Client: The target is a Death-on-curing protein from Paenibacillaceae. Its site mixes greasy helical side chains with polar groups and an acidic loop, so a binder must cover the former without stranding the latter.

The target sequence: MKIIYLTRKQIVQLHDYALSQDGGLDGIKEPGYLDLIAEKPYTTLFNEEQYPGLFLKAAIYMEGLATAHAFNDANKRTALFVMLTFMSINGYSIDADADDLFEVTILVATNRWNRTQLARWIEEHARLS

The starting nanobody: EVQLVESGGGLVQPGGSLRLSCAASGFTISGYSMAWFRQAPGKEREFVAESLPPWLQLYGASVVGRFTMSRDDSKNTVYLQMNSLRAEDTAVYYCAANSKKNYGRPFRYWGQGTLVTVSS

Predicted structure:
Amino acid sequence: MKIIYLTRKQIVQLHDYALSQDGGLDGIKEPGYLDLIAEKPYTTLFNEEQYPGLFLKAAIYMEGLATAHAFNDANKRTALFVMLTFMSINGYSIDADADDLFEVTILVATNRWNRTQLARWIEEHARLS
Amino acid sequence: EVQLVESGGGLVQPGGSLRLSCAASGFTISGYSMAWFRQAPGKEREFVAESLPPWLQLYGASVVGRFTMSRDDSKNTVYLQMNSLRAEDTAVYYCAANSKKNYGRPFRYWGQGTLVTVSS
Repeated sequence: MKIIYLTRKQIVQLHDYALSQDGGLDGIKEPGYLDLIAEKPYTTLFNEEQYPGLFLKAAIYMEGLATAHAFNDANKRTALFVMLTFMSINGYSIDADADDLFEVTILVATNRWNRTQLARWIEEHARLS
Repeated sequence: EVQLVESGGGLVQPGGSLRLSCAASGFTISGYSMAWFRQAPGKEREFVAESLPPWLQLYGASVVGRFTMSRDDSKNTVYLQMNSLRAEDTAVYYCAANSKKNYGRPFRYWGQGTLVTVSS
């Protein structure tokens, strides 16, 4: 099945959604990071995907948004929502409670987990919708 | 009691159009993620469309460009407009809902489904 990717515009819309949950300061702090993050999951070199697999691609979105501080506020919540949305549009729900989702987000944002550990966790908790 | 009730399914020829409705009761859709899924016989359930308030609509790869999801908050109803229908669109179509706090987790509320058959 062809993987559906999120655009820069959709990432910004998910940031708006994150702000509607908990508030915070609107706005983009580093616009160049958003372009990089949006493009990274489908990067190819010599006709070969550099980041193969749905779960690794989800982890790349979340890692990038959680650590790059592309927005003034809500970077961690946006990173989580972008990962969850990417999985959802590709047919998966993440079966984890709110405490687990919060903990994983913090582990990623503080660089305690790398993208491989995150991808493995996503795979373990993914369920076909 | 939360209920989702799909309607509008039926028999249609390839190339035709059909509009599905999902009427919600027991909650107000304006604060919910609303989605359409489908399941063909012998296949796994497939994501079709999702609407996040206030204006984000997302589509599965097999339907993008052909299907359009919309909301009518005054009727507490979501719609799926299906155009350029193909035989592979034959399935039971389900409406699903999650509140904001449950976003990304397995959908909590599901309708009974409505059958769409696309055949010549």

Consultant: Every structure and outcome here is a computed prediction, with no binding measurements behind it. Numbering is sequential along each chain. Initially, the binder's CDR2 meets the target's helices around Q13, S88 and I89, while CDR3 reaches from target Y17 and T85 to D97.

Client: L to A at position 58, Y to K at position 59 and R to K at position 105: keep or toss?

Consultant: Toss; predicted binding worsens. Binder L58 rests against target Q10 and I89, Y59 grazes target I4, and R105 lies on target D97 while hydrogen-bonding to the A96 backbone. The mutant has no reliable pose, and no single replacement can be blamed.

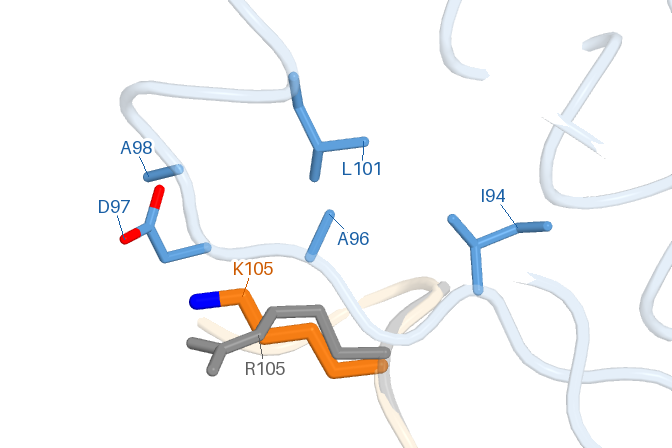
R to K at position 105, with the old side chain gray, the new one orange, and target residues including A96 and D97 blue. Dashes in these pictures mark polar contacts in a single prediction; a bond that most other predictions lack is treated as absent in the text.

Client: Is the mutant with Y to I at position 59, Y to F at position 103 and F to L at position 107 predicted to bind more strongly?

Consultant: No, it is predicted to bind more weakly, and its placement is uncertain. Binder Y103 sits on target F81, L84 and T85 and hydrogen-bonds to T85. Phenylalanine lacks the hydroxyl, a plausible cost since binder Y59 and F107 make little or no contact, but that replacement isn't isolated.

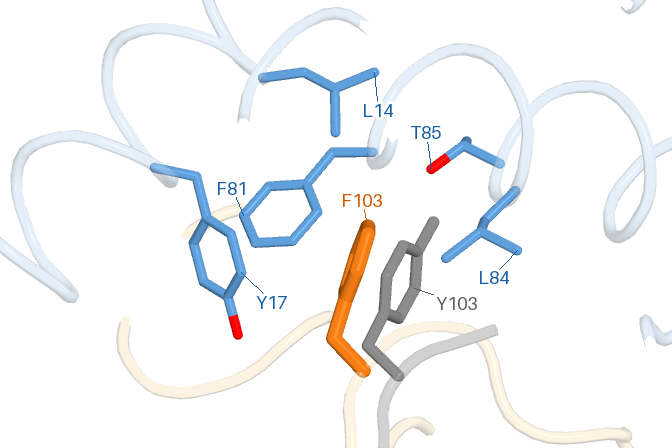
Y to F at position 103, beside target F81, L84 and T85.

Client: Do W to S at position 55, L to W at position 58 and R to H at position 105 weaken or strengthen binding?

Consultant: They weaken it, in the model. Binder W55 only brushes target Q13 and D16, but L58 and R105 both have steady contacts. Tryptophan may crowd target I89, or histidine fall short of target A96; without a dependable pose, these are guesses.

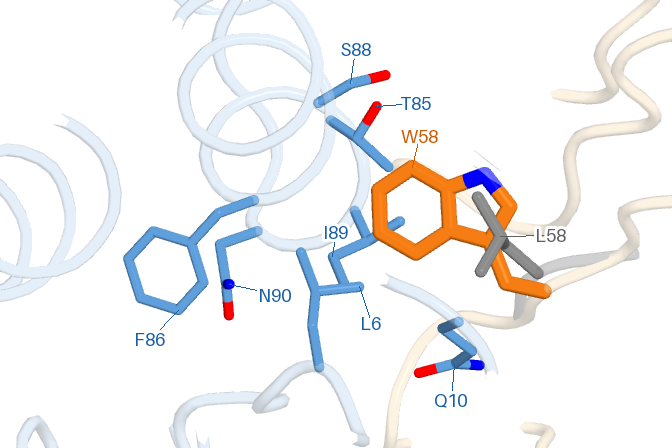
L to W at position 58, overlaid on the earlier pose near target Q10 and I89.

Client: Is this binder improved by P to E at position 53?

Consultant: It appears so; predicted binding improves, and this mutant becomes the incumbent. Proline skims target Y17, whereas glutamate settles against it, probably through its methylene groups. Binder L58 gains target T85 and R105 fits closer to target A96, though contacts with target L14, Q21 and D95 lapse. Removing proline may also let the loop adjust.

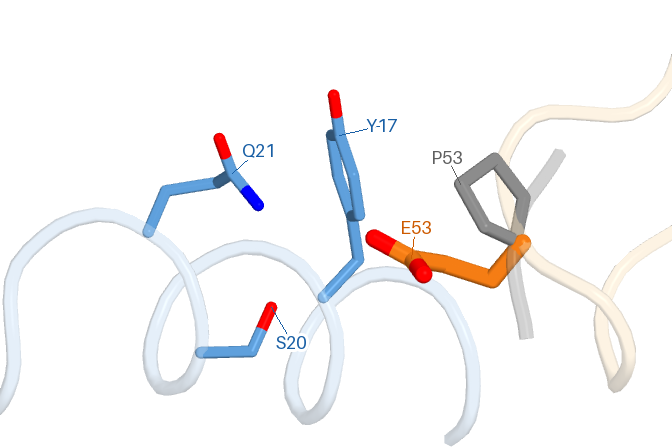
P to E at position 53, beside target Y17, S20 and Q21.

Client: Tell me whether the mutant with L to R at position 56, Y to F at position 59 and K to S at position 100 gains or loses affinity.

Consultant: It loses a great deal of predicted affinity. Binder L56 touches target Q13 and Y17, and binder K100 also leans on Y17. A new charge and a shortened side chain could spoil that ring's cover, though no trustworthy pose confirms it.

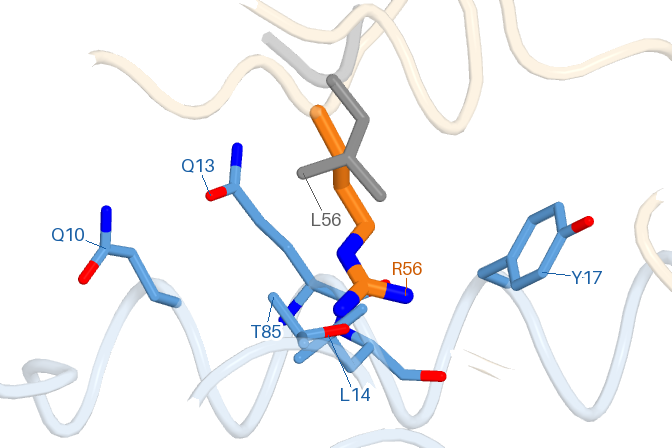
L to R at position 56, overlaid on the earlier pose near target Q13 and Y17.

Client: Y to N at position 103: keep or toss, binding-wise?

Consultant: Toss; modelled binding worsens sharply, leaving no clear pose. Asparagine can form hydrogen bonds, but is probably too short to reproduce tyrosine's bond to target T85 or its packing over L84 and T85.

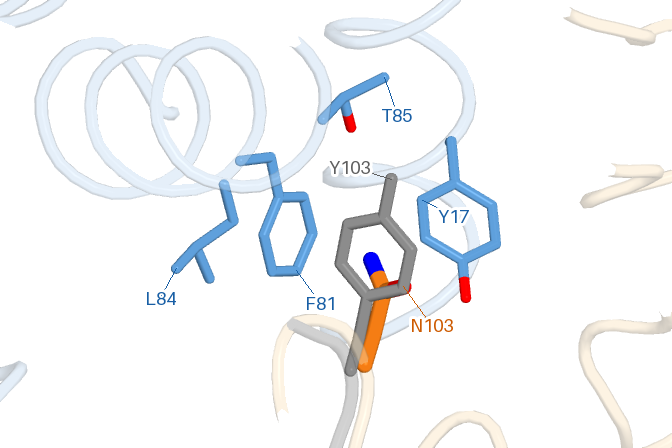
Y to N at position 103, near target L84 and T85.

Client: Is the mutant with R to L at position 105 predicted to bind more strongly?

Consultant: No, the prediction is far weaker binding. Arginine bonds to the backbone of target A96 and lies along A96 and D97. Leucine's side chain cannot donate that bond, and its branched shape may fit poorly, but the uncertain pose leaves the cause open.

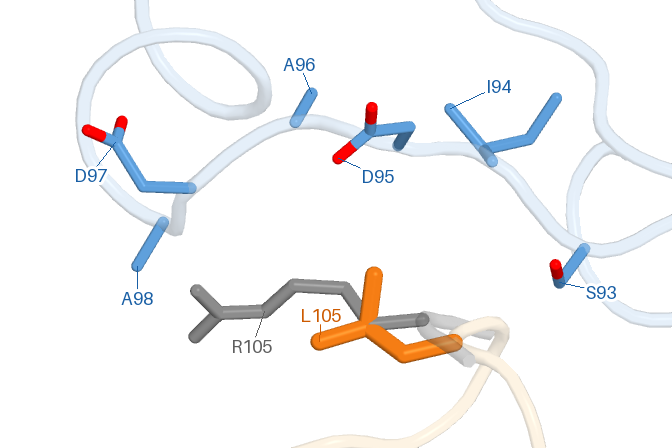
R to L at position 105, near target A96 and D97.

Client: Does Q to T at position 57 weaken or strengthen binding?

Consultant: Neither; predicted binding is about steady. Neither residue holds a lasting target contact, which probably explains the tolerance. Binder R105 loses its packing against target A96 at little apparent cost. The incumbent keeps Q57.

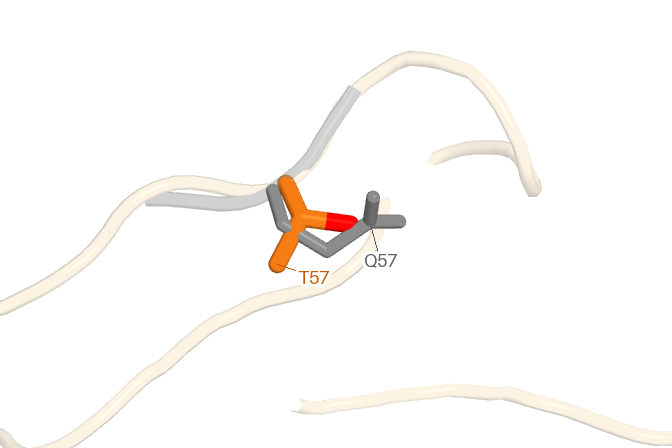
Q to T at position 57, with no target residue near enough to draw.

Client: Is the binder improved by G to N at position 31, S to A at position 33 and R to M at position 105?

Consultant: It appears so, by a large predicted margin, and all three enter the incumbent. Methionine gives up the bond to target A96 but still lies against D97, while binder L58 picks up target Q10. So that bond is dispensable here, and a flexible, unbranched chain may fit where leucine doesn't. The CDR1 replacements make no steady contact but could shape the loops, so the credit can't be assigned.

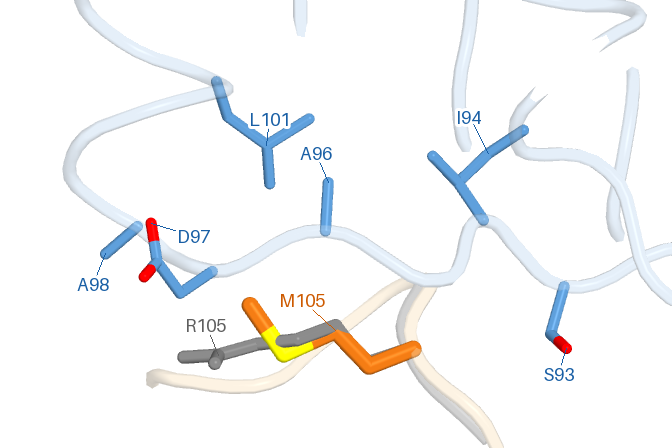
R to M at position 105, beside target A96, D97 and A98.

Client: Tell me whether E to V at position 53, K to L at position 100 and M to R at position 105 bring a gain or loss of affinity.

Consultant: A predicted loss. Binder V53 and L100 still touch target Y17, and R105 regains its backbone bond. However, the hydrogen bond that the incumbent's E53 makes to target Q21 disappears, binder L52 and L56 leave Y17, and binder L58 leaves target T85. Those losses may outweigh the gains.

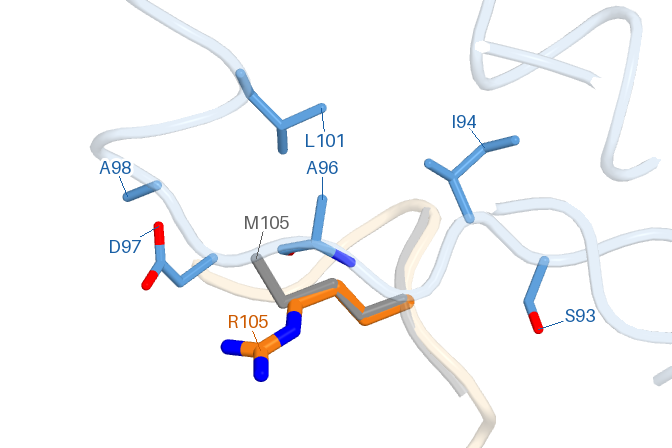
M to R at position 105, beside target A96 and D97.

Client: Y to W at position 103: keep or toss?

Consultant: Toss; computed binding is far worse, with no settled pose. Tryptophan is aromatic, but bulkier and without the hydroxyl, so it presumably cannot match tyrosine's fit on target L84 and T85.

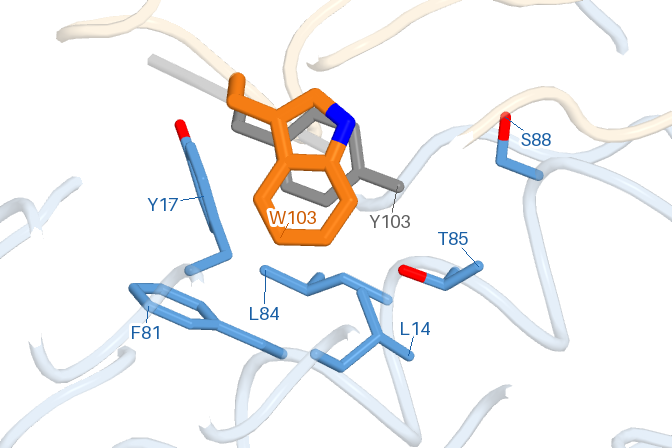
Y to W at position 103, near target F81, L84 and T85.

Client: Is the mutant with P to I at position 106 predicted to bind more strongly?

Consultant: No, it is expected to bind far more weakly. Isoleucine keeps proline's contact with target S93 and adds R127, and the backbone of binder M105 bonds to S93, while binder L58 loses target I89. These contacts hardly explain so large a drop; proline's rigidity may be holding CDR3 in shape.

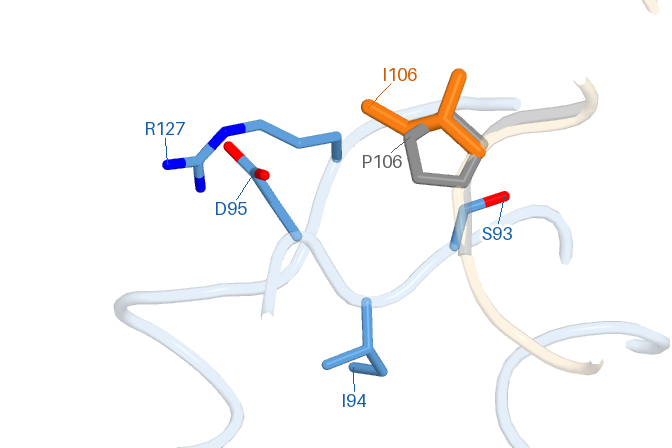
P to I at position 106, beside target S93 and R127.

Client: Do E to K at position 50, L to F at position 58 and Y to R at position 59 weaken or strengthen binding?

Consultant: They weaken predicted binding. Lysine bonds to target S88 as glutamate does, phenylalanine adds target L6 and L14, and arginine merely grazes target I4. Binder Y103 trades packing on target T85 for F81. The contacts offer no clear cause, though the added positive charge is a suspect.

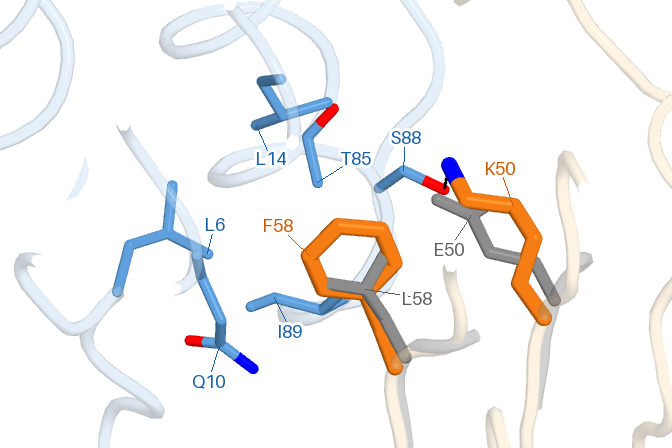
L to F at position 58 and E to K at position 50, near target L14, S88 and I89.

Client: Is the binder improved by P to N at position 106?

Consultant: It appears not; predicted binding worsens greatly. Asparagine swaps proline's packing on target S93 for a hydrogen bond. With both a polar and a greasy replacement faring badly, proline's backbone constraint looks like the important property.

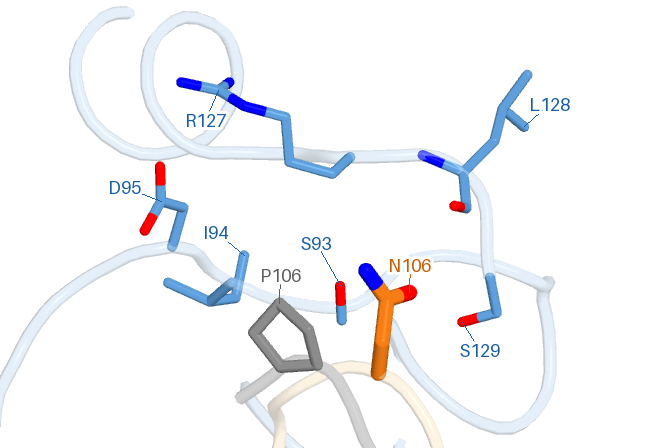
P to N at position 106, near target S93 and D95.

Client: Tell me whether the mutant with W to F at position 55 gains or loses affinity.

Consultant: It loses predicted affinity heavily. In the incumbent, W55 lies against target D16 and Y17. The smaller ring may not span both, although the mutant can't be placed reliably.

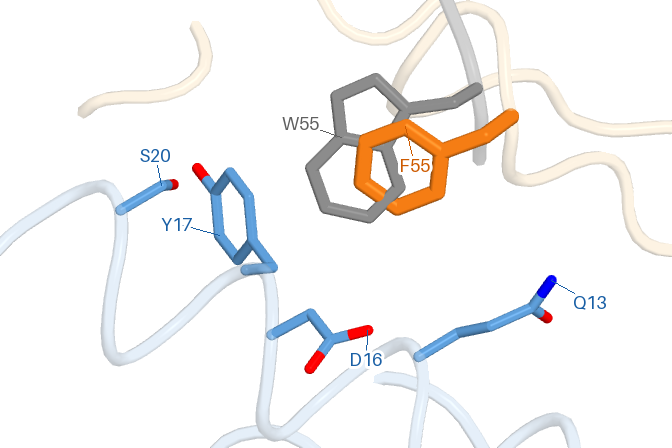
W to F at position 55, near target D16 and Y17.

Client: Y to R at position 103: keep or toss?

Consultant: Toss; expected binding falls steeply, and no convincing pose emerges. Arginine offers length and hydrogen-bond donors, but its charge probably suits the largely nonpolar patch around target L84 and T85 less well than tyrosine's ring.

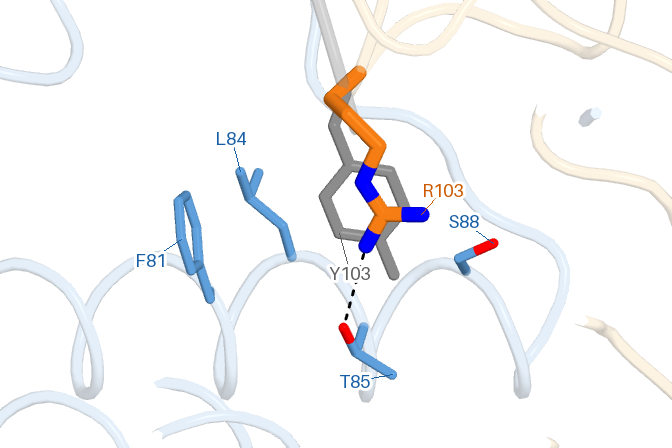
Y to R at position 103, near target L84, T85 and S88.

Client: Is the mutant with N to G at position 31, E to V at position 53 and M to R at position 105 predicted to bind more strongly?

Consultant: No, modelled binding is far weaker. Valine keeps target Y17 but loses the Q21 bond, and binder L56 shifts from target Y17 to L14. Arginine again trades methionine's contact with target D97 for the A96 bond, while position 31 has no steady contact either way. Their effects can't be separated.

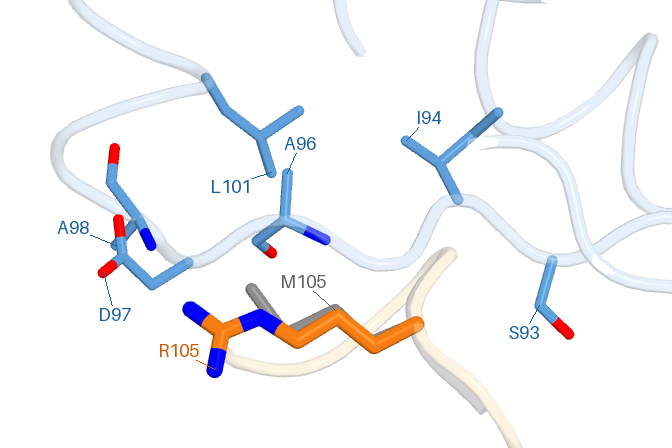
M to R at position 105, near target A96, D97 and A98.

Client: Does L to F at position 58 alone weaken or strengthen binding?

Consultant: It strengthens predicted binding, making a new incumbent. Phenylalanine keeps target Q10, T85 and I89 and reaches L6 and L14, apparently filling a hydrophobic hollow better, while binder Y103 gains target F81. The earlier setback with F58 therefore probably comes from K50, R59 or both.

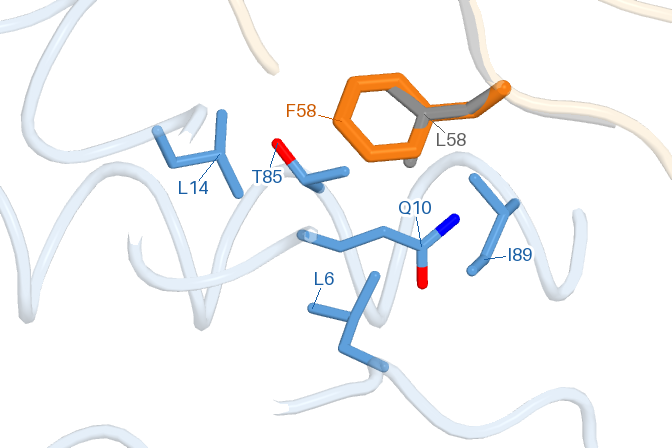
L to F at position 58, among target L6, Q10, L14, T85 and I89.

Client: Which design is best overall?

Consultant: That incumbent, which has a confidently modelled interface and is predicted to bind far better than the start. It carries N31, A33, E53, F58 and M105: EVQLVESGGGLVQPGGSLRLSCAASGFTISNYAMAWFRQAPGKEREFVAESLEPWLQFYGASVVGRFTMSRDDSKNTVYLQMNSLRAEDTAVYYCAANSKKNYGMPFRYWGQGTLVTVSS

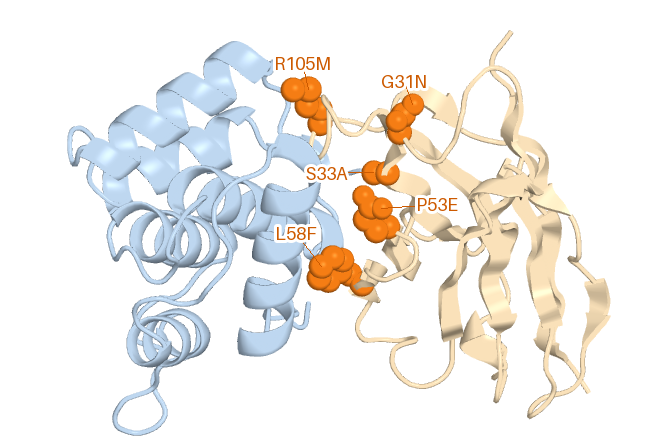
The whole complex, with the target pale blue, the binder pale orange and side chains differing from the start as orange spheres.

Client: What does this target want from a binder?

Consultant: On the helices, the predictions favor phenylalanine at binder position 58 for hydrophobic packing and tyrosine at 103 for both its ring and its bond to target T85. Around target Y17, they favor a broad tryptophan at 55 and glutamate at 53, which also bonds to target Q21, supported by binder L52, L56 and K100. Along target S93 to A98, they favor rigid proline at 106 and, less certainly, flexible methionine at 105, while binder G104 pairs backbones with target I94.

They argue against replacing Y103 or P106, shrinking W55, putting leucine at 105, or adding positive charge at 50 and 59 together. An extra contact or hydrogen bond alone does not ensure better predicted binding.